# Nanobody edits at the surface of ApaG

The target was ApaG from Burkholderiales, annotated as a Co2+/Mg2+ efflux protein. The site lay mostly on its beta strands, with small contributions from loops and a helix.

Target sequence: MTSARLVCSVQTRFLPEQSDPAQSRYAYAYTVSIENRGTLAAQLIARHWQIEEGGEPTQEVHGLGVVGQQPLLGPGESHEYTSWVQIGHPQGRMKGRFLFVSVEAEPFEVEVPAFELAFANMLH

Starting nanobody (VHH) sequence: QVQLQESGGGLVQAGGSLRLSCAASGFIFSIATMGWYRQAPGKEREFVAAIDYDGKTEYADSVKGRFTISRDNAKNTVYLQMNSLKPEDTAVYYCAAKLHGARGTTEYWGQGTQVTVSS

This is the structural model for those sequences.
């Protein structure tokens, strides 16, 4: 049975040089790894992020591609990219989805597991 | 605070070479698209060259084959090697950065460095 099965994982890093806590600016890099564990190639088309910080309403972000790219992943192939986000609280959380289209022209979405945006010292 | 500081400009004879440098700080250099633009007196700023985070380059037609952009992510520095310089290359050269974030792209600009090519 042919199928595209994309698996996402994320690592984060606080960015002290892009942050200014006195101005409530907290910046993080996040590195997304995407692996096609299926037998069908698929192309990433768009991203949808949900950004949660403090008690603020969830922010929704939609955009084409990731870091200006729309990678095509064949069976067993991986793509890794690093992007960044700024939030106005010492900690927050992101989760989202990627829109893919298979080489058979079938659109589908892939979940990105929620990941934390926090200082190491904020977690005891 | 984001800073882009150009250096390496100066006066050079036609046919000569210069290497411009742009030292960057205050953002994640390794994920930025870095570029060079120039502005001659009385003219609009124009694109010269760019290099994205995975090393793909783009050049204006007027400089292809003569100019080479490169980057050193360990030093947070982008370079422009300018060979076979012509008087029409005379301009202020600006370093620029495009940083692609979750919410979109942010652009940063340097203060510029003067390049003068005498005939």
């Amino acid at each position: 049975m042919t199928s595209a099965r994309l698996v996402c994982s994320v690592q984060t890093r606080f960015l002290p040089e892009q942050s200014d806590p006195a101005q409530s600016r907290y910046a993080y890099a996040y590195t997304v790894s995407i692996e096609n564990r299926g037998t069908l190639a698929a192309q990433l088309i768009a991203r949808h992020w949900q950004i949660e910080e403090g008690g603020e309403p969830t922010q929704e972000v939609h955009g084409l591609g990731v870091v200006g790219q729309q990678p095509l992943l064949g069976p067993g192939e991986s793509h890794e990219y690093t992007s960044w986000v700024q939030i106005g609280h010492p900690q927050g959380r992101m989760k989202g989805r990627f829109l893919f289209v298979s080489v058979e022209a079938e659109p589908f979405e892939v979940e990105v597991p929620a990941f934390e945006l926090a200082f190491a010292n904020m977690l005891h | 605070q984001v800073q882009l500081q150009e250096s390496g400009g100066g006066l050079v004879q036609a046919g000569g070479s210069l290497r411009l440098s742009c030292a960057a700080s205050g953002f994640i250099f390794s994920i930025a698209t870095m570029g060079w633009y120039r502005q001659a007196p009385g003219k609009e700023r124009e694109f010269v060259a760019a290099i994205d985070y995975d090393g793909k380059t783009e050049y204006a037609d007027s400089v292809k084959g003569r100019f080479t952009i490169s980057r050193d992510n360990a030093k947070n520095t982008v370079y422009l090697q300018m060979n076979s310089l012509k008087p029409e290359d005379t301009a202020v050269y600006y370093c620029a950065a495009k940083l692609h974030g979750a919410r979109g792209t942010t652009e940063y600009w340097g203060q510029g460095t003067q390049v003068t090519v005498s005939s």

Every structure and every verdict on binding came from computation, not measurement. Residues were numbered sequentially along each chain, without an antibody scheme. Each candidate was built on and compared with the reference, the best design up to that point. All edits lay in the nanobody's binding loops, CDR1 to CDR3.

## 1. Candidate I31L

Binder Ile31, in CDR1, rested against target Trp84. With I31L, the design was predicted to bind better and became the reference. Leu31 lay against target Thr82 instead, suggesting that branching farther from the backbone suited this spot.

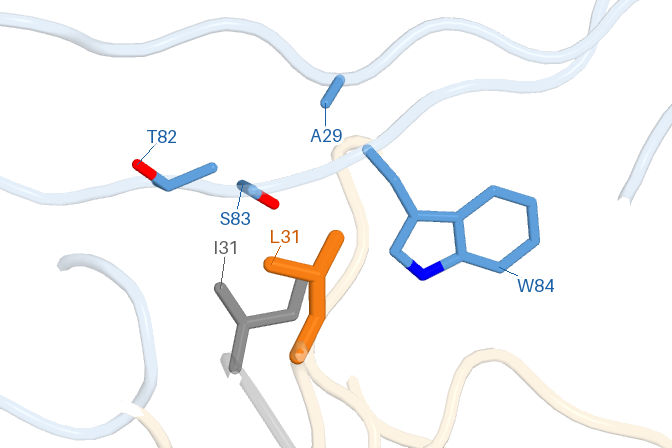
I31L near target Thr82 and Trp84, with the old side chain gray, the new one orange and target residues blue. In every panel, a dashed line is a polar contact in that particular model; the text follows the consensus of the predictions, so the two can differ.

## 2. Candidate L31F

L31F put an aromatic ring where leucine had touched target Thr82. The modelled interaction got weaker, so Leu31 stayed. Phe31 reached target Leu15, Ala29, Thr82 and Trp84, but its bulk may have fitted poorly despite the wider contact.

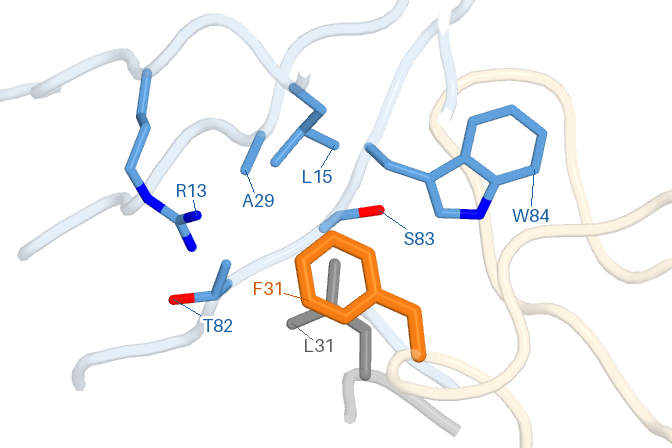
L31F beside target Leu15, Ala29, Thr82 and Trp84.

## 3. Candidate H100D

In CDR3, binder His100 touched target Val67 and hydrogen-bonded through its backbone to Ser83. H100D was predicted to bind worse and was dropped. Asp100 kept the bond but lost Val67, perhaps because a carboxylate suited that hydrophobic neighbor poorly. Binder Tyr53 picked up Val67 while losing its bond to the target Thr82 backbone.

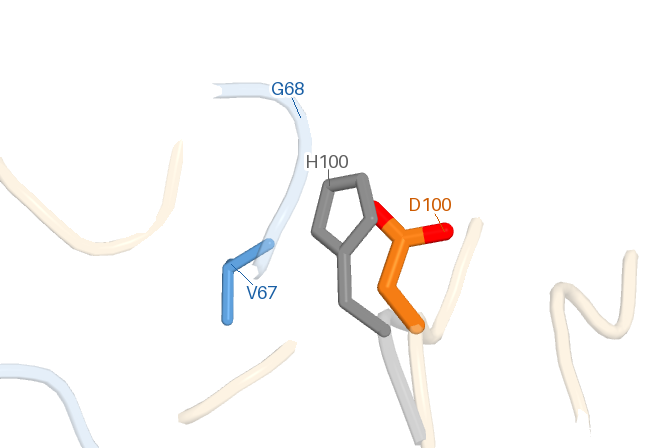
H100D near target Val67 and Gly68.

## 4. Candidate L99D+H100S+R103Y

Binder Leu99 touched target Trp84, and His100 touched Val67. Binder Arg103 lay against target Ile51, formed a salt bridge with Glu53, and hydrogen-bonded to Gln59 and the Gln86 backbone. L99D+H100S+R103Y strengthened the modelled interaction and became the reference.

Asp99 added a hydrogen bond to target Trp84, while Ser100 preserved histidine's contacts. Tyr103 gave up target Ile51 and Glu53, retained the hydrogen bonds and met Val61, Trp84 and Val85. Binder Leu31 also reached Trp84. Closer engagement of that ring probably helped, although this comparison could credit no single edit.

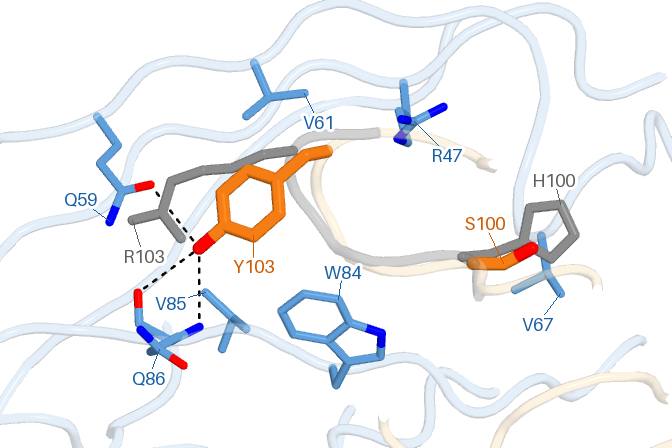
R103Y and H100S among target Gln59, Val61, Val67 and Trp84.

## 5. Candidate Y103N

Y103N shortened the side chain spanning target Gln59, Val61, Trp84 and Val85. This candidate was predicted to bind worse, and Tyr103 remained. Asn103 only grazed target Arg47, Gln59 and Val61, apparently lacking the reach of tyrosine or arginine.

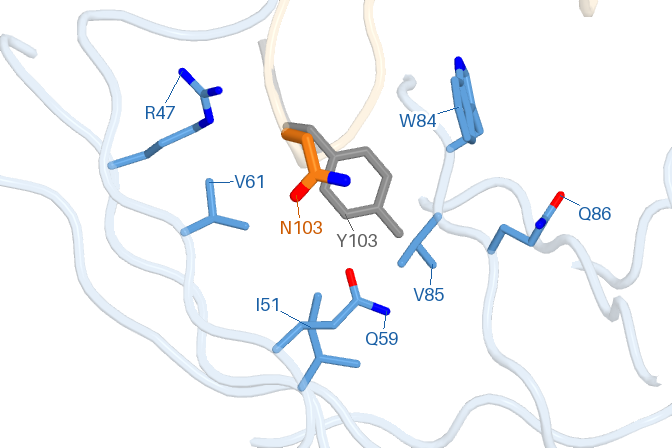
Y103N with target Arg47, Gln59, Val61 and Trp84.

## 6. Candidate I28F+D99V+G104Y

Binder Ile28, in CDR1, touched target Leu15, Gln18 and Trp84. In CDR3, Asp99 bonded to Trp84 and Gly104 brushed target Arg47. I28F+D99V+G104Y was predicted to bind far worse and was discarded. The complex could not be placed reliably, so crowding by the new rings was only a possible explanation.

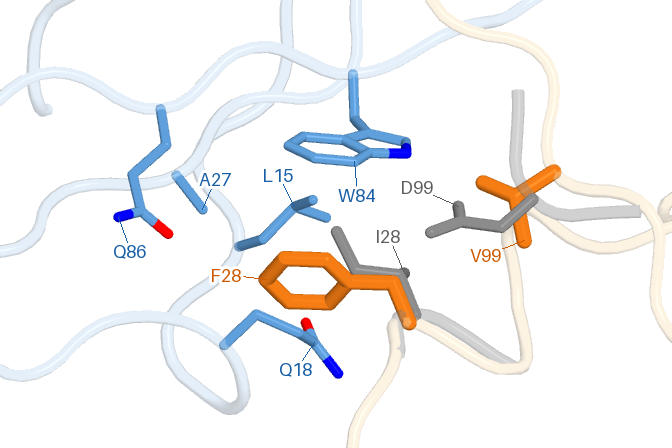
I28F and D99V laid onto the reference pose near target Leu15, Gln18 and Trp84.

## 7. Candidate D99L

D99L restored leucine where aspartate had touched and hydrogen-bonded to target Trp84. The modelled interaction weakened, so Asp99 was kept. Leu99 still touched the ring but could not bond to it, and binder Leu31 and Tyr103 lost their Trp84 contacts. Aspartate probably helped organize this patch by accepting a hydrogen bond from the indole NH.

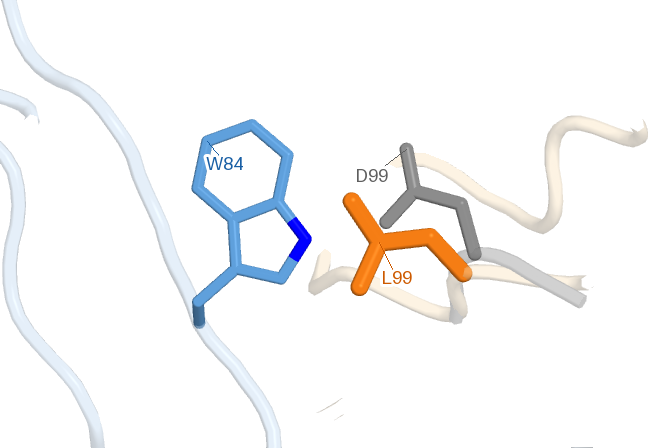
D99L next to target Trp84.

## 8. Candidate I28L+Y53M+G101D

Binder Ile28 contacted target Leu15, Gln18 and Trp84. Tyr53, in CDR2, touched target Thr82 and bonded to its backbone, while the binder's Gly101 backbone bonded to Ser83. I28L+Y53M+G101D was predicted to bind worse and was set aside.

Leu28 retained only Trp84, and Met53 touched Thr82 without bonding. Asp101 settled against Trp84 as binder Asp99 lost it. The missing hydrogen bonds may have outweighed a new one from binder Ser30 to target Gln18.

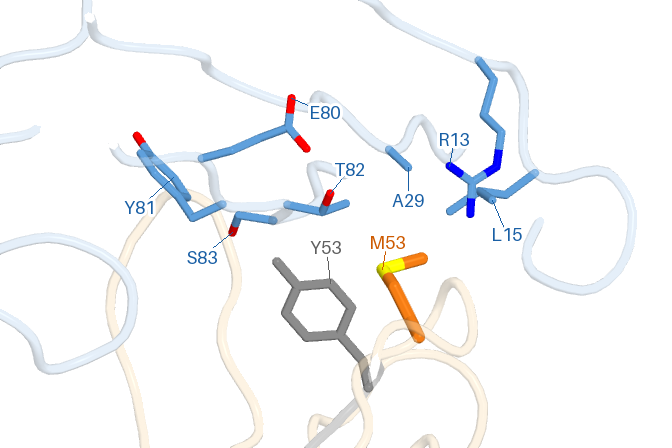
Y53M beside target Glu80, Tyr81 and Thr82.

## 9. Candidate D99F+S100D+G101P

D99F+S100D+G101P changed consecutive CDR3 residues that engaged target Trp84, Val67 and Ser83. The modelled interaction became far weaker, and the reference stood. No dependable arrangement emerged. Proline removes a backbone NH and restricts loop shape, but its effect could not be separated from the others.

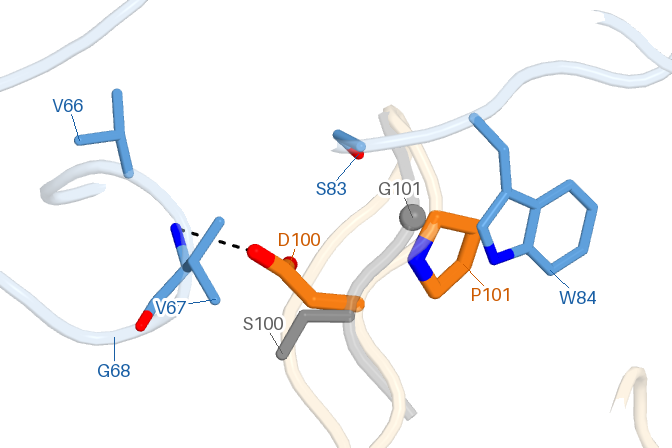
S100D and G101P near target Val67, Ser83 and Trp84.

## 10. Candidate I28H+L31T

I28H+L31T made CDR1 more polar where it met target Leu15, Gln18, Thr82 and Trp84. Predicted binding was worse, and neither edit was kept. His28 lost Leu15, Thr31 traded Trp84 for target Ala29, and binder Asp99 no longer lay against Trp84. Reduced hydrophobic cover was a plausible cause, despite new hydrogen bonds elsewhere.

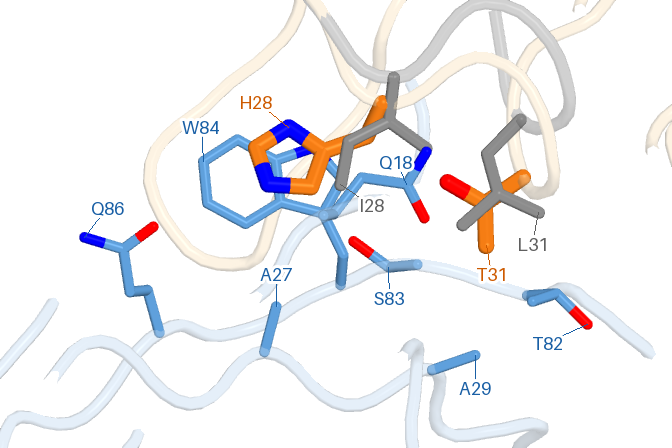
L31T and I28H with target Gln18, Ala29, Thr82 and Trp84.

## 11. Candidate D54Q+Y103R

Binder Asp54, in CDR2, had no lasting target contact, whereas Tyr103 covered target Gln59, Val61, Trp84 and Val85. D54Q+Y103R was predicted to bind better and became the reference. Arg103 regained target Ile51 and the Glu53 salt bridge, keeping the bonds to Gln59 and Gln86. Since Gln54 also stayed clear of the target, charge pairing seemed the likelier cause, though neither edit was tested alone.

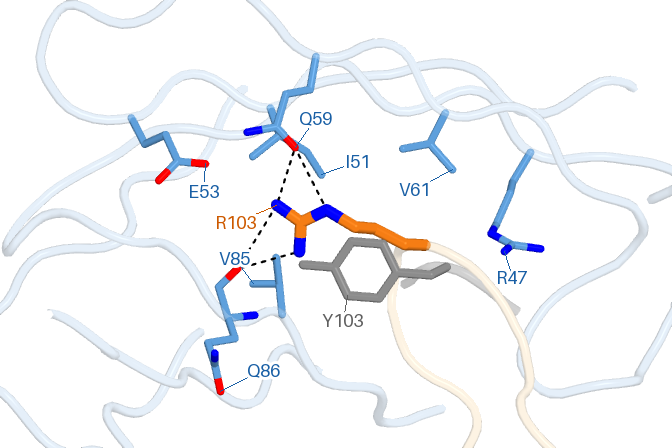
Y103R among target Ile51, Glu53, Gln59 and Gln86.

## 12. Candidate Y53R+A102G

Binder Tyr53 held target Thr82. Ala102, in CDR3, nestled against target Tyr30 and Val85, its backbone bonding to Arg47 and the Trp84 backbone. Y53R+A102G made the modelled interaction far weaker and was dropped. The binder's placement was too uncertain to explain why, though glycine would remove a packed methyl group and loosen the loop.

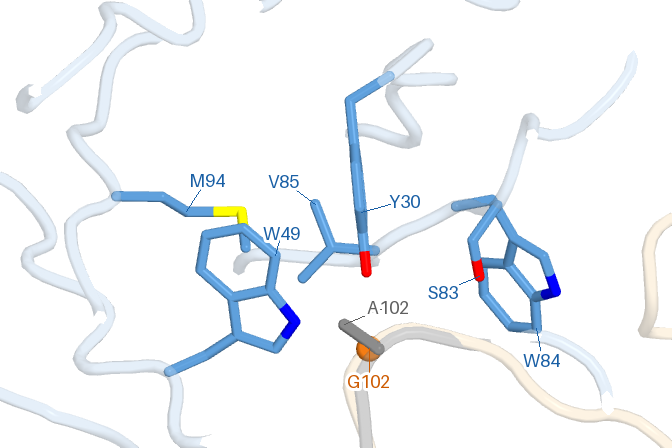
A102G near target Tyr30, Trp84 and Val85.

## 13. Candidate L31G+S100T

Binder Leu31 lay across target Thr82 and Trp84, while Ser100 touched target Val67 and made backbone bonds to Ser83 and Trp84. L31G+S100T was predicted to bind far worse, leaving the reference unchanged. Gly31 scarcely reached Trp84, Thr100 kept only Val67, and binder Tyr53 and Asp99 lost their hydrogen bonds. Removing leucine, adding a branch at position 100, or both may have unseated the loops.

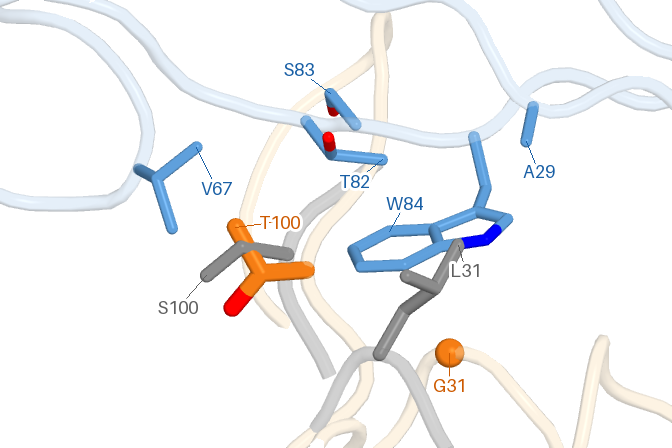
S100T and L31G with target Val67, Thr82, Ser83 and Trp84.

## 14. Candidate Y53S+A102L

Y53S+A102L shrank the residue on target Thr82 and enlarged the one against Tyr30 and Val85. The modelled interaction got much weaker, and both edits were discarded. Ser53 made no stable contact. Leu102 reached target Trp49, Ile51 and Val61, while binder Arg103 lost Ile51, Glu53 and Gln86, suggesting that leucine displaced its neighbor.

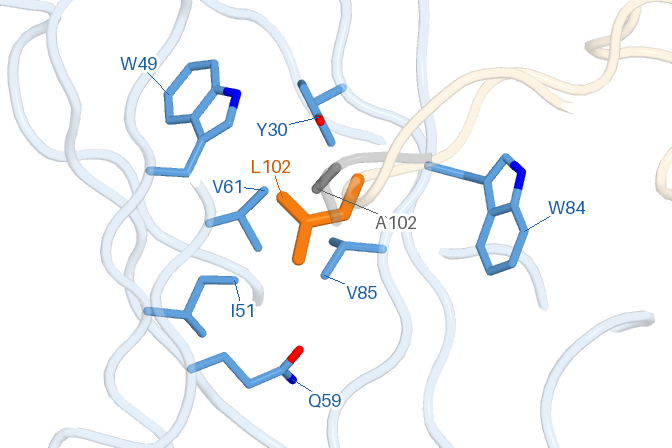
A102L among target Tyr30, Trp49, Ile51, Val61 and Val85.

## 15. Candidate Q54N+K98L+R103Y

Binder Gln54 and Lys98 lacked steady partners, while Arg103 paired with target Glu53. With Q54N+K98L+R103Y, the design was predicted to bind worse, so the reference held. Asn54 and Leu98 stayed off the target, and Tyr103 returned to Val61, Trp84 and Val85. Losing the salt bridge was a likely contributor, consistent with candidate 11.

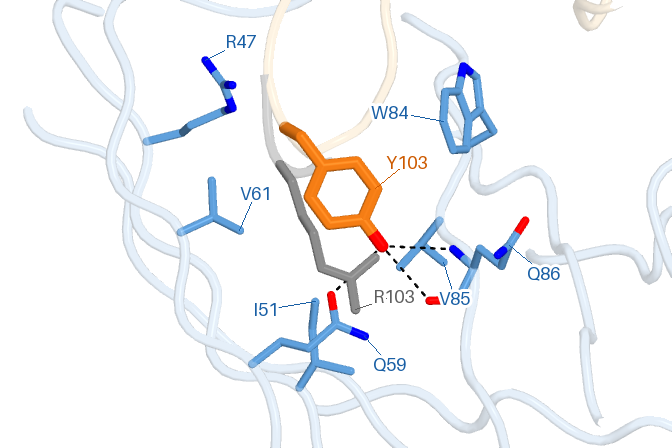
R103Y beside target Gln59, Val61, Trp84 and Val85.

## 16. Candidate I28M+G101R

Binder Ile28 touched target Gln18 and Trp84, and Gly101 skimmed target Tyr30, Arg47, Ser83 and Trp84. I28M+G101R greatly weakened the modelled interaction and was not kept. Met28 preserved isoleucine's contacts, but Arg101 took over binder Asp99's packing against Trp84, and Tyr53 lost its bond to target Thr82. Position 101 may have had little spare room.

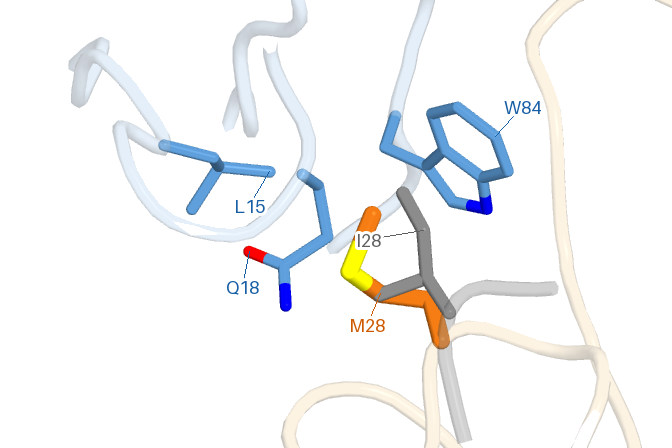
I28M near target Leu15, Gln18 and Trp84.

## 17. Candidate I28V+G101Q

I28V+G101Q altered the same two binder residues bordering target Trp84. Predicted binding was far worse, and the reference remained. Val28 kept isoleucine's partners and added target Leu15. Gln101 leaned on Trp84, while binder Arg103 lost target Ile51, Glu53 and Gln86. A side chain at position 101 again seemed to disturb CDR3, although that edit was never isolated.

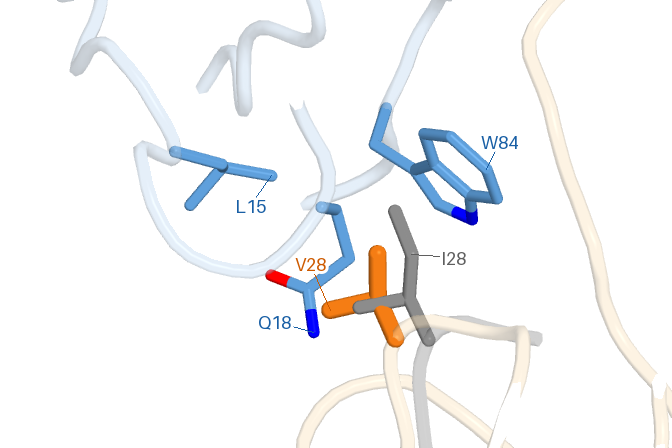
I28V beside target Leu15, Gln18 and Trp84.

## What the predictions favored

Candidate 11 was the best overall and was predicted to bind far better than the start. It carried I31L+D54Q+L99D+H100S, and its interface was modelled with confidence.

Final sequence: QVQLQESGGGLVQAGGSLRLSCAASGFIFSLATMGWYRQAPGKEREFVAAIDYQGKTEYADSVKGRFTISRDNAKNTVYLQMNSLKPEDTAVYYCAAKDSGARGTTEYWGQGTQVTVSS

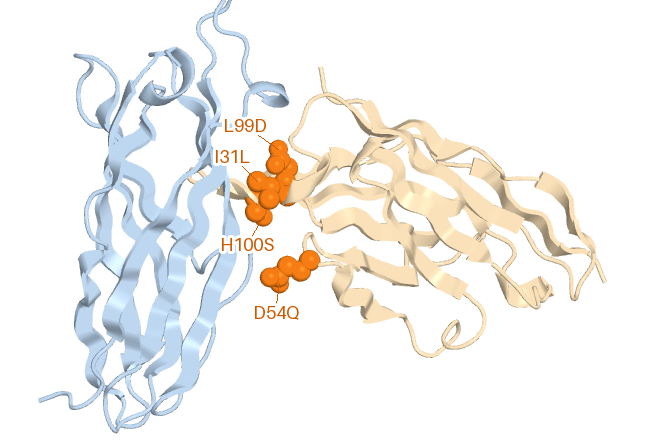
The final complex, with the target pale blue, the binder pale orange and side chains differing from the start as orange spheres.

The predictions favored surrounding target Trp84 with medium aliphatic side chains at binder positions 28 and 31 and a hydrogen-bond acceptor at 99. Single edits supported Leu31 over isoleucine or phenylalanine, and Asp99 over leucine. Binder position 103 needed reach, with arginine pairing with target Glu53 in the best design.

Evidence from combined edits was less direct. It favored binder Tyr53 against target Thr82, and a compact Ser100, Gly101 and Ala102 stretch whose backbone could bond to target Arg47, Ser83 and Trp84. The binder changes to avoid were aspartate at 100, a short side chain at 103 and, more tentatively, shrinking Leu31, replacing Tyr53 or Gly101, or changing the size of Ala102.